Interviewer: This site mixes charged side chains with aromatic rings and exposed backbone, so a binder has to cover greasy patches without stranding polar groups. The target is a cytoplasmic protein from Microbacterium, possibly a single domain of it.

Target sequence: MQTFVPFSDLARGMAALDTKRLGKQRVETLQVMRALTIRDYGWRHHPAVAMWRGHRAALMVYQDLTVDEWVRRGFADTTRASTLATLDEIPEDGAEYRSGTVRMPPWFGREDVHRSHRSNLLRKDLEYYRAQGFDDPDDLPYVWPKAEKA

Starting minibinder, 66 residues: DSAEALERLFDRLRGRGLLGIWPPARRTERNFRRARREYQRFRRRHPKYREIIDVLLEDMLEEYLQ

The predicted pose of the binder on its target:
Amino acid sequence: MQTFVPFSDLARGMAALDTKRLGKQRVETLQVMRALTIRDYGWRHHPAVAMWRGHRAALMVYQDLTVDEWVRRGFADTTRASTLATLDEIPEDGAEYRSGTVRMPPWFGREDVHRSHRSNLLRKDLEYYRAQGFDDPDDLPYVWPKAEKA
Amino acid sequence: DSAEALERLFDRLRGRGLLGIWPPARRTERNFRRARREYQRFRRRHPKYREIIDVLLEDMLEEYLQ
Repeated sequence: MQTFVPFSDLARGMAALDTKRLGKQRVETLQVMRALTIRDYGWRHHPAVAMWRGHRAALMVYQDLTVDEWVRRGFADTTRASTLATLDEIPEDGAEYRSGTVRMPPWFGREDVHRSHRSNLLRKDLEYYRAQGFDDPDDLPYVWPKAEKA
Repeated sequence: DSAEALERLFDRLRGRGLLGIWPPARRTERNFRRARREYQRFRRRHPKYREIIDVLLEDMLEEYLQ
């Protein structure tokens, strides 16, 4: 379970993901949104969910960019509509998303977080991600930040 | 791509206590095998999800081994 953010430029990050990771990312982003919304959802305490707590609108922006790249590669998607419907179950967050001024989580832009994601992607497919220009170590653990400053 | 079928899979796993158990020390080999069987059954019944399920299984194994 992870929402890959290899770069603070989200569109660049989506373009870099191999097709398998990109396809899975849409499904797991929906699961993170469900875990943030549904009281007894299975991943409620997972650190990938904790990264987005209080930032459901930002997660929807992330999903939009994930799906945009998926569709650009020629695939169909239904996860965006489901993610948006889940966002709207808390109307305040749906309103933030539509305002065009969306608060990003405080970890957004932290190089240690983004580098740990690039390192994990290198472990999944070394040749592919080296060819994408990832020059990080391939053995770093994930950095699991909180959505709020400590 | 039918997101509804995947959502039903996850709801079924959730109902069995097999979805997203955290921290990793609370994961057991028995629950890992039970979850893997459900993913493999779904994979056989929904061939268009084969690649997505294979990546989800890979991630589940990585988390179990940590």

How do they meet?

Designer: The binder's first helix lies against target Val27, Gln31 and Arg34, a loop reaches target Tyr41 and Trp43, and the third helix faces target Lys24 and Lys124. All structures and outcomes here come from computation, not experiment.

Interviewer: With p.Gly20Met/p.Val55Gln, would the binder hold on more firmly?

Designer: No, far less firmly, by prediction. Binder Gly20, in the loop, grazes target Gly42 and Trp43, while third-helix Val55 rests against target Lys20, Arg21 and Lys24. The variant has no reliable pose, and neither change can be blamed alone.

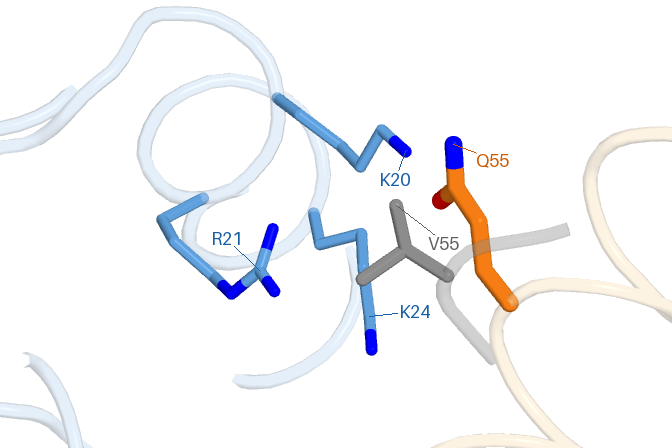
The p.Val55Gln change beside target Lys20, Arg21 and Lys24, with the old side chain gray, the new one orange and target residues blue. These views use one predicted model apiece and draw its polar contacts as dashes; some don't hold up in repeat predictions, and the text doesn't count them.

Interviewer: Relative to the start, would p.Val55Ser/p.Leu61Val raise or lower binding?

Designer: Raise it, the prediction says. Ser55 keeps only target Lys24 of valine's partners, and third-helix position 61 has no steady contact either way. Binder Glu7 gains a salt bridge to target Arg34, while Gly20 and Asp59 gain hydrogen bonds to the target backbone at Trp43 and Met1, respectively. A small polar residue may suit this charged patch, though the credit cannot be divided. This becomes the working design.

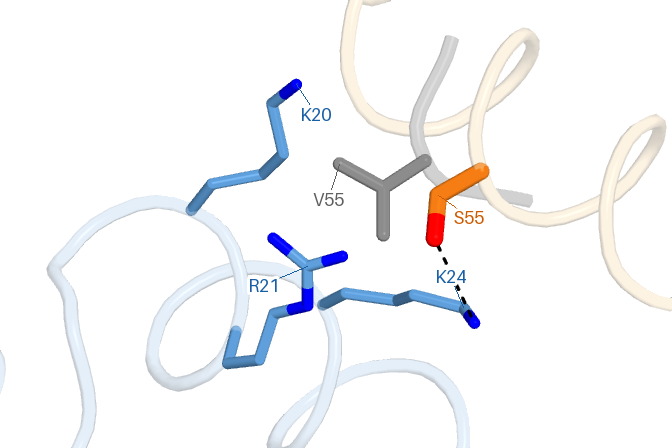
The p.Val55Ser change beside target Lys20, Arg21 and Lys24.

Interviewer: Would ordering p.Ser2Val give me a better binder than I have now?

Designer: No, a much worse one is predicted. Ser2 precedes the binder's first helix and has no lasting target contact, yet with valine the complex becomes uncertain. The contacts don't explain this.

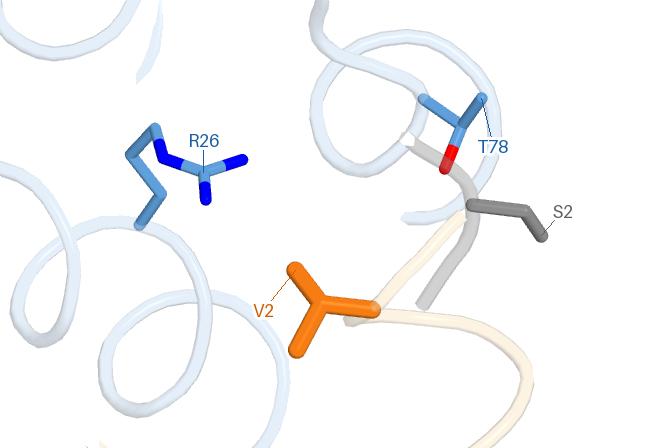
The p.Ser2Val variant laid onto the working design's pose, near target Arg26 and Thr78.

Interviewer: Does p.Glu58Tyr make a better or a worse binder?

Designer: A far worse one, as modelled. Glu58, on the third helix, only brushes target Arg21 and Lys124, and the tyrosine variant finds no dependable placement. A negative charge may help near those basic residues even without close pairing.

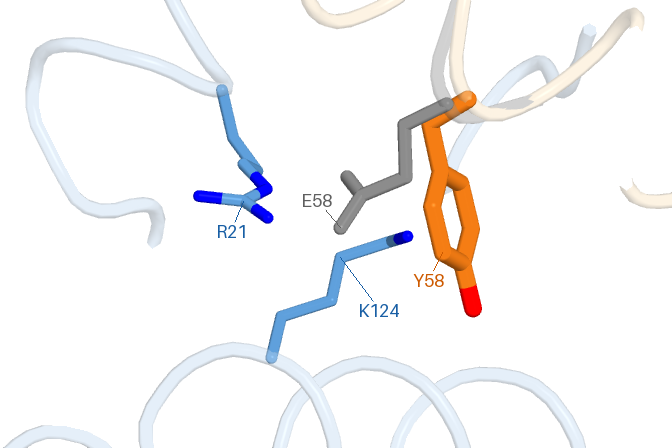
The p.Glu58Tyr variant laid onto the working design's pose, near target Arg21 and Lys124.

Interviewer: Should p.Glu7Trp be avoided?

Designer: Yes, predicted binding drops sharply. From the first helix, Glu7 lies against target Leu30, hydrogen-bonds to Gln31 and pairs with Arg34. Tryptophan is bulky and cannot form that salt bridge, which may be why no convincing complex emerges.

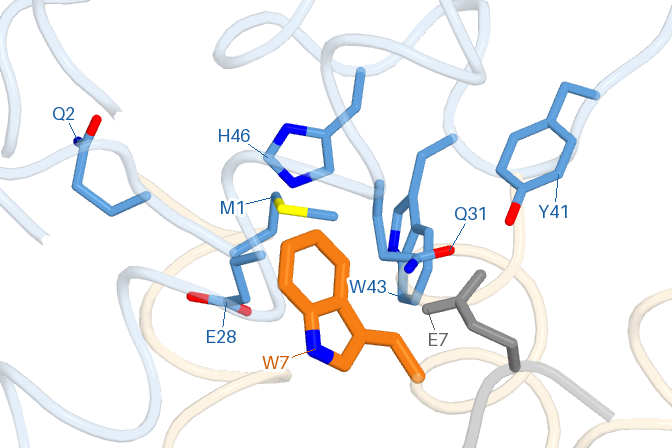
The p.Glu7Trp variant laid onto the working design's pose, with target residues including Gln31, Tyr41 and Trp43.

Interviewer: Would p.Trp22Gln give a firmer hold?

Designer: No, the computed hold is much weaker. Trp22 in the binder's loop nestles against target His45, His46 and Pro47. With glutamine the pose is unresolved, suggesting that those rings favor a broad aromatic partner.

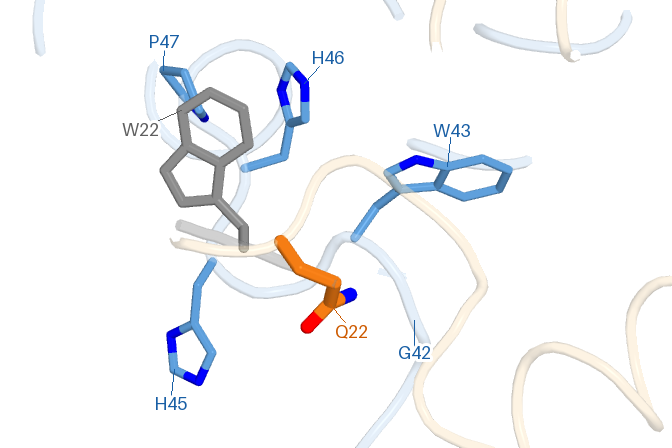
The p.Trp22Gln variant laid onto the working design's pose, near target His45, His46 and Pro47.

Interviewer: Against the working design, would p.Asp11Glu/p.Arg14Tyr be expected to raise or lower binding?

Designer: Lower it, most likely. In the first helix, Glu11 preserves aspartate's salt bridge to target Arg34. Arg14 rests on target Tyr41 and hydrogen-bonds to the backbone of Arg39 and Asp40; Tyr14 instead meets target Gln31, Tyr41 and Trp43, with a backbone bond to Gly42. The pose shifts, and despite some new contacts, binder Phe10 and Leu19 lose packing against the target loop. That may be the cost, but neither change is isolated.

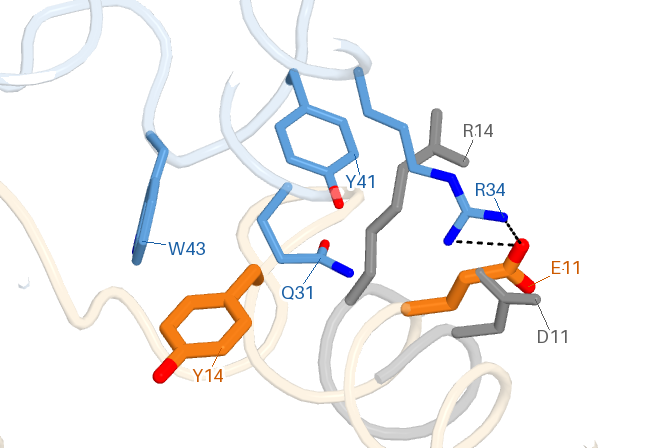
The p.Asp11Glu/p.Arg14Tyr changes near target Gln31, Arg34, Tyr41 and Trp43, with the old binder laid onto the new pose.

Interviewer: Would I get a better binder by ordering p.Glu7Tyr?

Designer: No, expect a far worse one, without a trustworthy pose. Like tryptophan, tyrosine removes the carboxylate that engages target Gln31 and Arg34, and a ring appears to be a poor substitute.

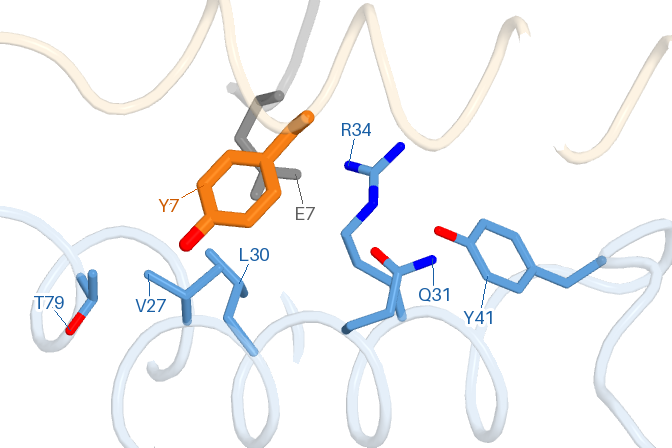
The p.Glu7Tyr change near target Leu30, Gln31 and Arg34.

Interviewer: Is the binder better or worse with p.Gly20Phe?

Designer: Much worse, in the prediction. Binder Gly20 shares a backbone hydrogen bond with target Trp43, and the phenylalanine variant cannot be placed reliably. That close approach may need glycine's small size or backbone freedom.

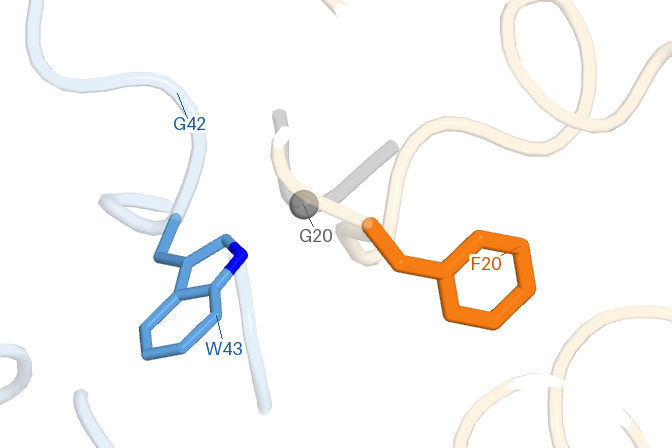
The p.Gly20Phe change beside target Gly42 and Trp43.

Interviewer: Should I steer clear of p.Leu6Arg?

Designer: No, it boosts predicted binding. Arginine lies against target Val27 as the first-helix leucine does, plausibly using its hydrocarbon stem while its charge stays solvated. The pose shifts: binder Pro23, Ala25 and Glu62 gain contacts with target His46, His45 and Asn120, respectively, while binder Glu7, Phe10 and Asp11 lose theirs with target Leu30, Trp43 and Arg34. The benefit may come from this resettling. Arg6 joins the working design.

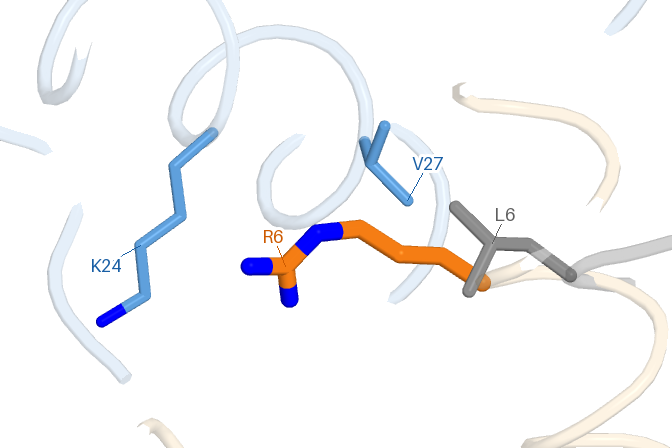
The p.Leu6Arg change beside target Lys24 and Val27.

Interviewer: Would the binder grip more firmly with p.Gly20Leu?

Designer: No, its modelled grip is far weaker. Gly20 now just skims target Trp43, whereas Leu20 presses on target Gly42, and binder Glu7 and Phe10 regain their lost packing. Those gains don't explain the decline; loop strain is one possibility.

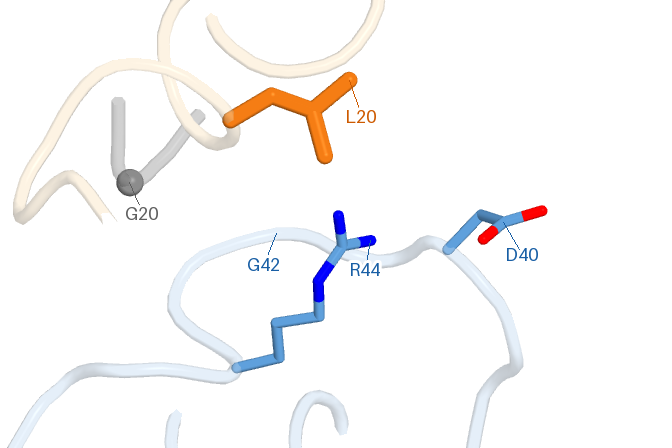
The p.Gly20Leu change near target Asp40, Gly42 and Arg44, with the old binder laid onto the new pose.

Interviewer: Would you expect p.Gly20Arg/p.Asp59Ala to raise or lower binding?

Designer: I'd expect it to fall steeply, and no clear pose emerges. Besides replacing the loop glycine, this removes third-helix Asp59, which bonds to the backbone of target Met1 and pairs with Lys24, although it sits near the like-charged Glu28. Either change could be responsible.

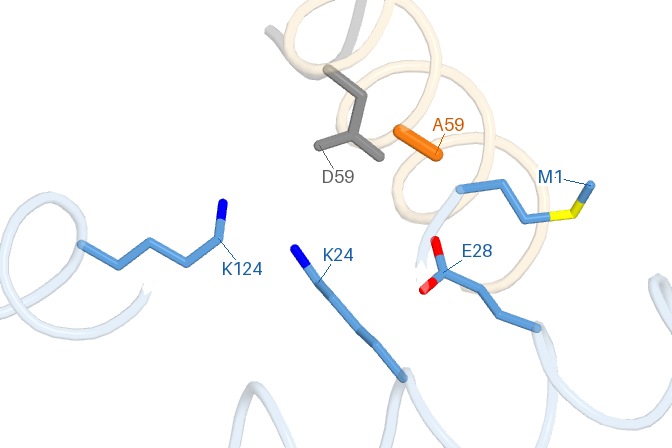
The p.Asp59Ala change among target Met1, Lys24, Glu28 and Lys124.

Interviewer: Would ordering p.Arg6Phe improve on what I have?

Designer: No, it is predicted to bind much worse. Arg6 leans on target Val27, but phenylalanine leaves the docking in doubt. A rigid ring may fit less readily than a flexible chain.

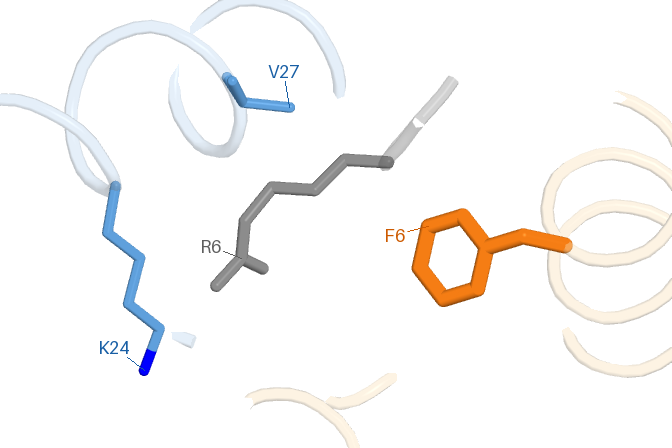
The p.Arg6Phe variant laid onto the working design's pose, near target Lys24 and Val27.

Interviewer: Does p.Pro23Tyr turn this into a better or a worse binder?

Designer: A far worse one, as computed. Tyrosine keeps the loop proline's contacts with target His45 and His46 and adds Pro47. Some packing returns elsewhere, but binder Ala25 leaves target His45, and binder Asp59 and Glu62 lose their hydrogen bonds to target Met1 and Asn120. Proline's rigidity may support those interactions.

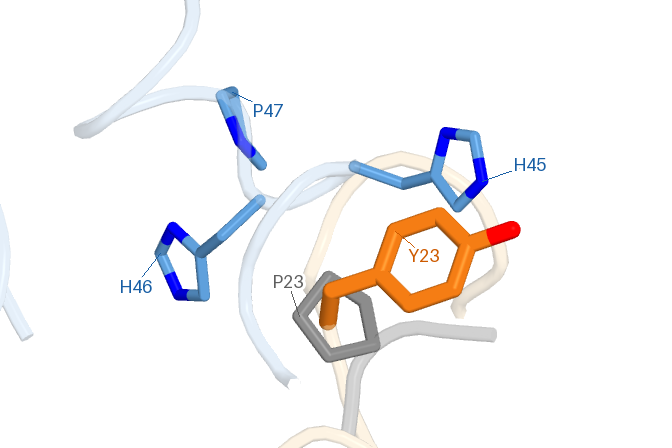
The p.Pro23Tyr change beside target His45, His46 and Pro47.

Interviewer: Is p.Phe10Tyr one to avoid?

Designer: No, modelled binding improves. Either ring sits on target Val27 and Gln31 from the first helix, so the contacts don't reveal why. The hydroxyl may suit the partly polar surroundings. The working design takes on Tyr10.

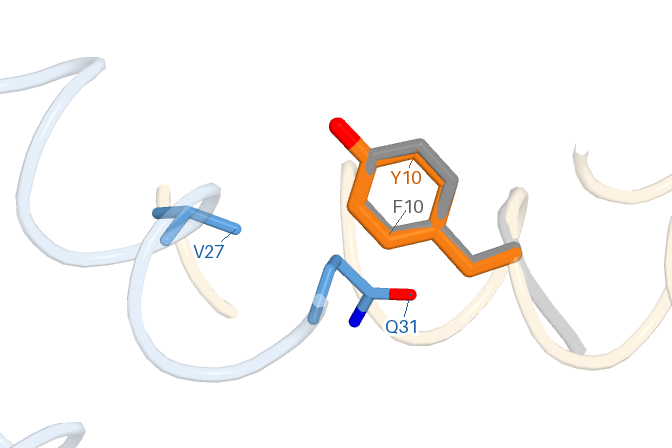
The p.Phe10Tyr change beside target Val27 and Gln31.

Interviewer: Would p.Leu19Gly/p.Asp59Ile hold the target more firmly?

Designer: No, far less firmly by prediction, with no settled pose. Binder Leu19 covers target Tyr41 and Trp43 and shares a backbone bond with the latter. Glycine removes that hydrophobic side chain, while isoleucine cannot reproduce Asp59's polar links to target Met1 and Lys24. Both losses could matter.

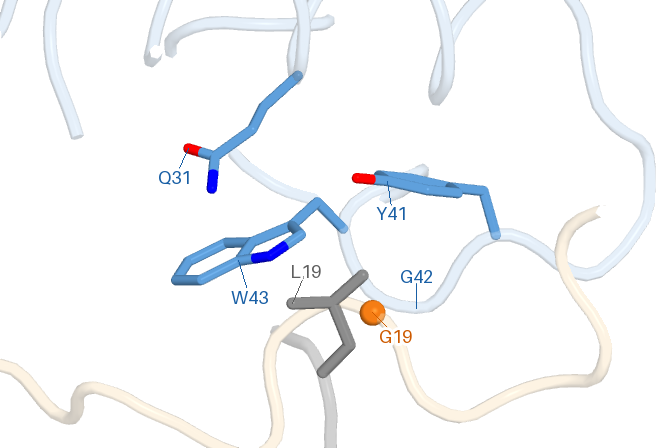
The p.Leu19Gly change near target Gln31, Tyr41, Gly42 and Trp43.

Interviewer: Would p.Arg6Ile move binding up or down?

Designer: Far down, the prediction suggests. Isoleucine might seem a natural replacement for arginine against target Val27, yet no credible complex results. Taken with leucine and phenylalanine, this implies that hydrophobicity alone is not what the position favors.

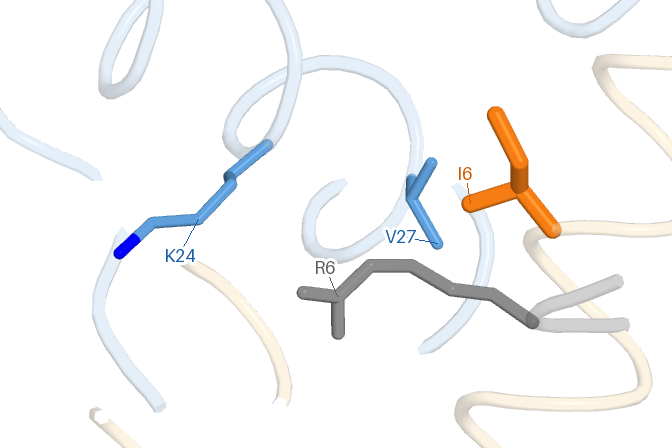
The p.Arg6Ile change beside target Lys24 and Val27.

Interviewer: If I order p.Pro24Tyr, do I get a better binder?

Designer: No, a much worse one is expected. Either loop residue scarcely reaches target His45. Neighboring binder residues gain packing on target Trp43 and Pro47, but binder Arg14 loses a hydrogen bond to the backbone of target Tyr41, and binder Ala25 leaves His45. This proline may chiefly shape the loop.

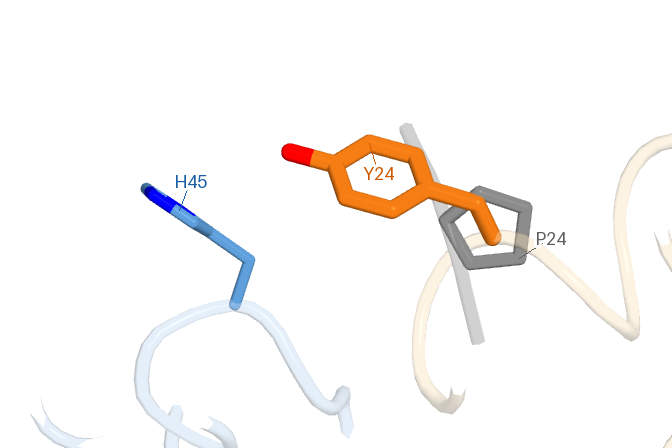
The p.Pro24Tyr change beside target His45.

Interviewer: Which design comes out best overall?

Designer: The one carrying p.Leu6Arg/p.Phe10Tyr/p.Val55Ser/p.Leu61Val, which has a confidently modelled interface and is predicted to bind far better than the start.

Its sequence: DSAEARERLYDRLRGRGLLGIWPPARRTERNFRRARREYQRFRRRHPKYREIIDSLLEDMVEEYLQ

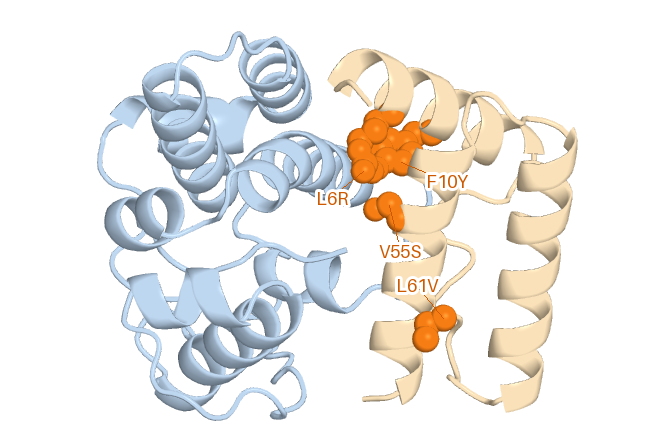
The whole final complex, with the target pale blue, the binder pale orange and side chains that differ from the start as orange spheres.

Interviewer: What does this target want from a binder?

Designer: On the first helix, the predictions favor flexible Arg6 and aromatic Tyr10 over target Val27, acidic Glu7 toward target Gln31 and Arg34, and Arg14 against target Tyr41. In the binder's loop, they favor glycine at 20, tryptophan at 22 and prolines at 23 and 24, with hydrophobic Leu19 covering target Tyr41 and Trp43.

The favored third-helix face is polar. Ser55 and Asp59 engage target Lys24, Glu62 meets target Asn120 and Lys124, and Asp59 and Glu63 bond to the backbone of target Met1, though none of these is varied alone.

The predictions argue against aromatics at binder positions 7 and 58, phenylalanine or isoleucine at 6, valine at 2, and bulky replacements for Gly20 or the loop prolines, even when they add contacts.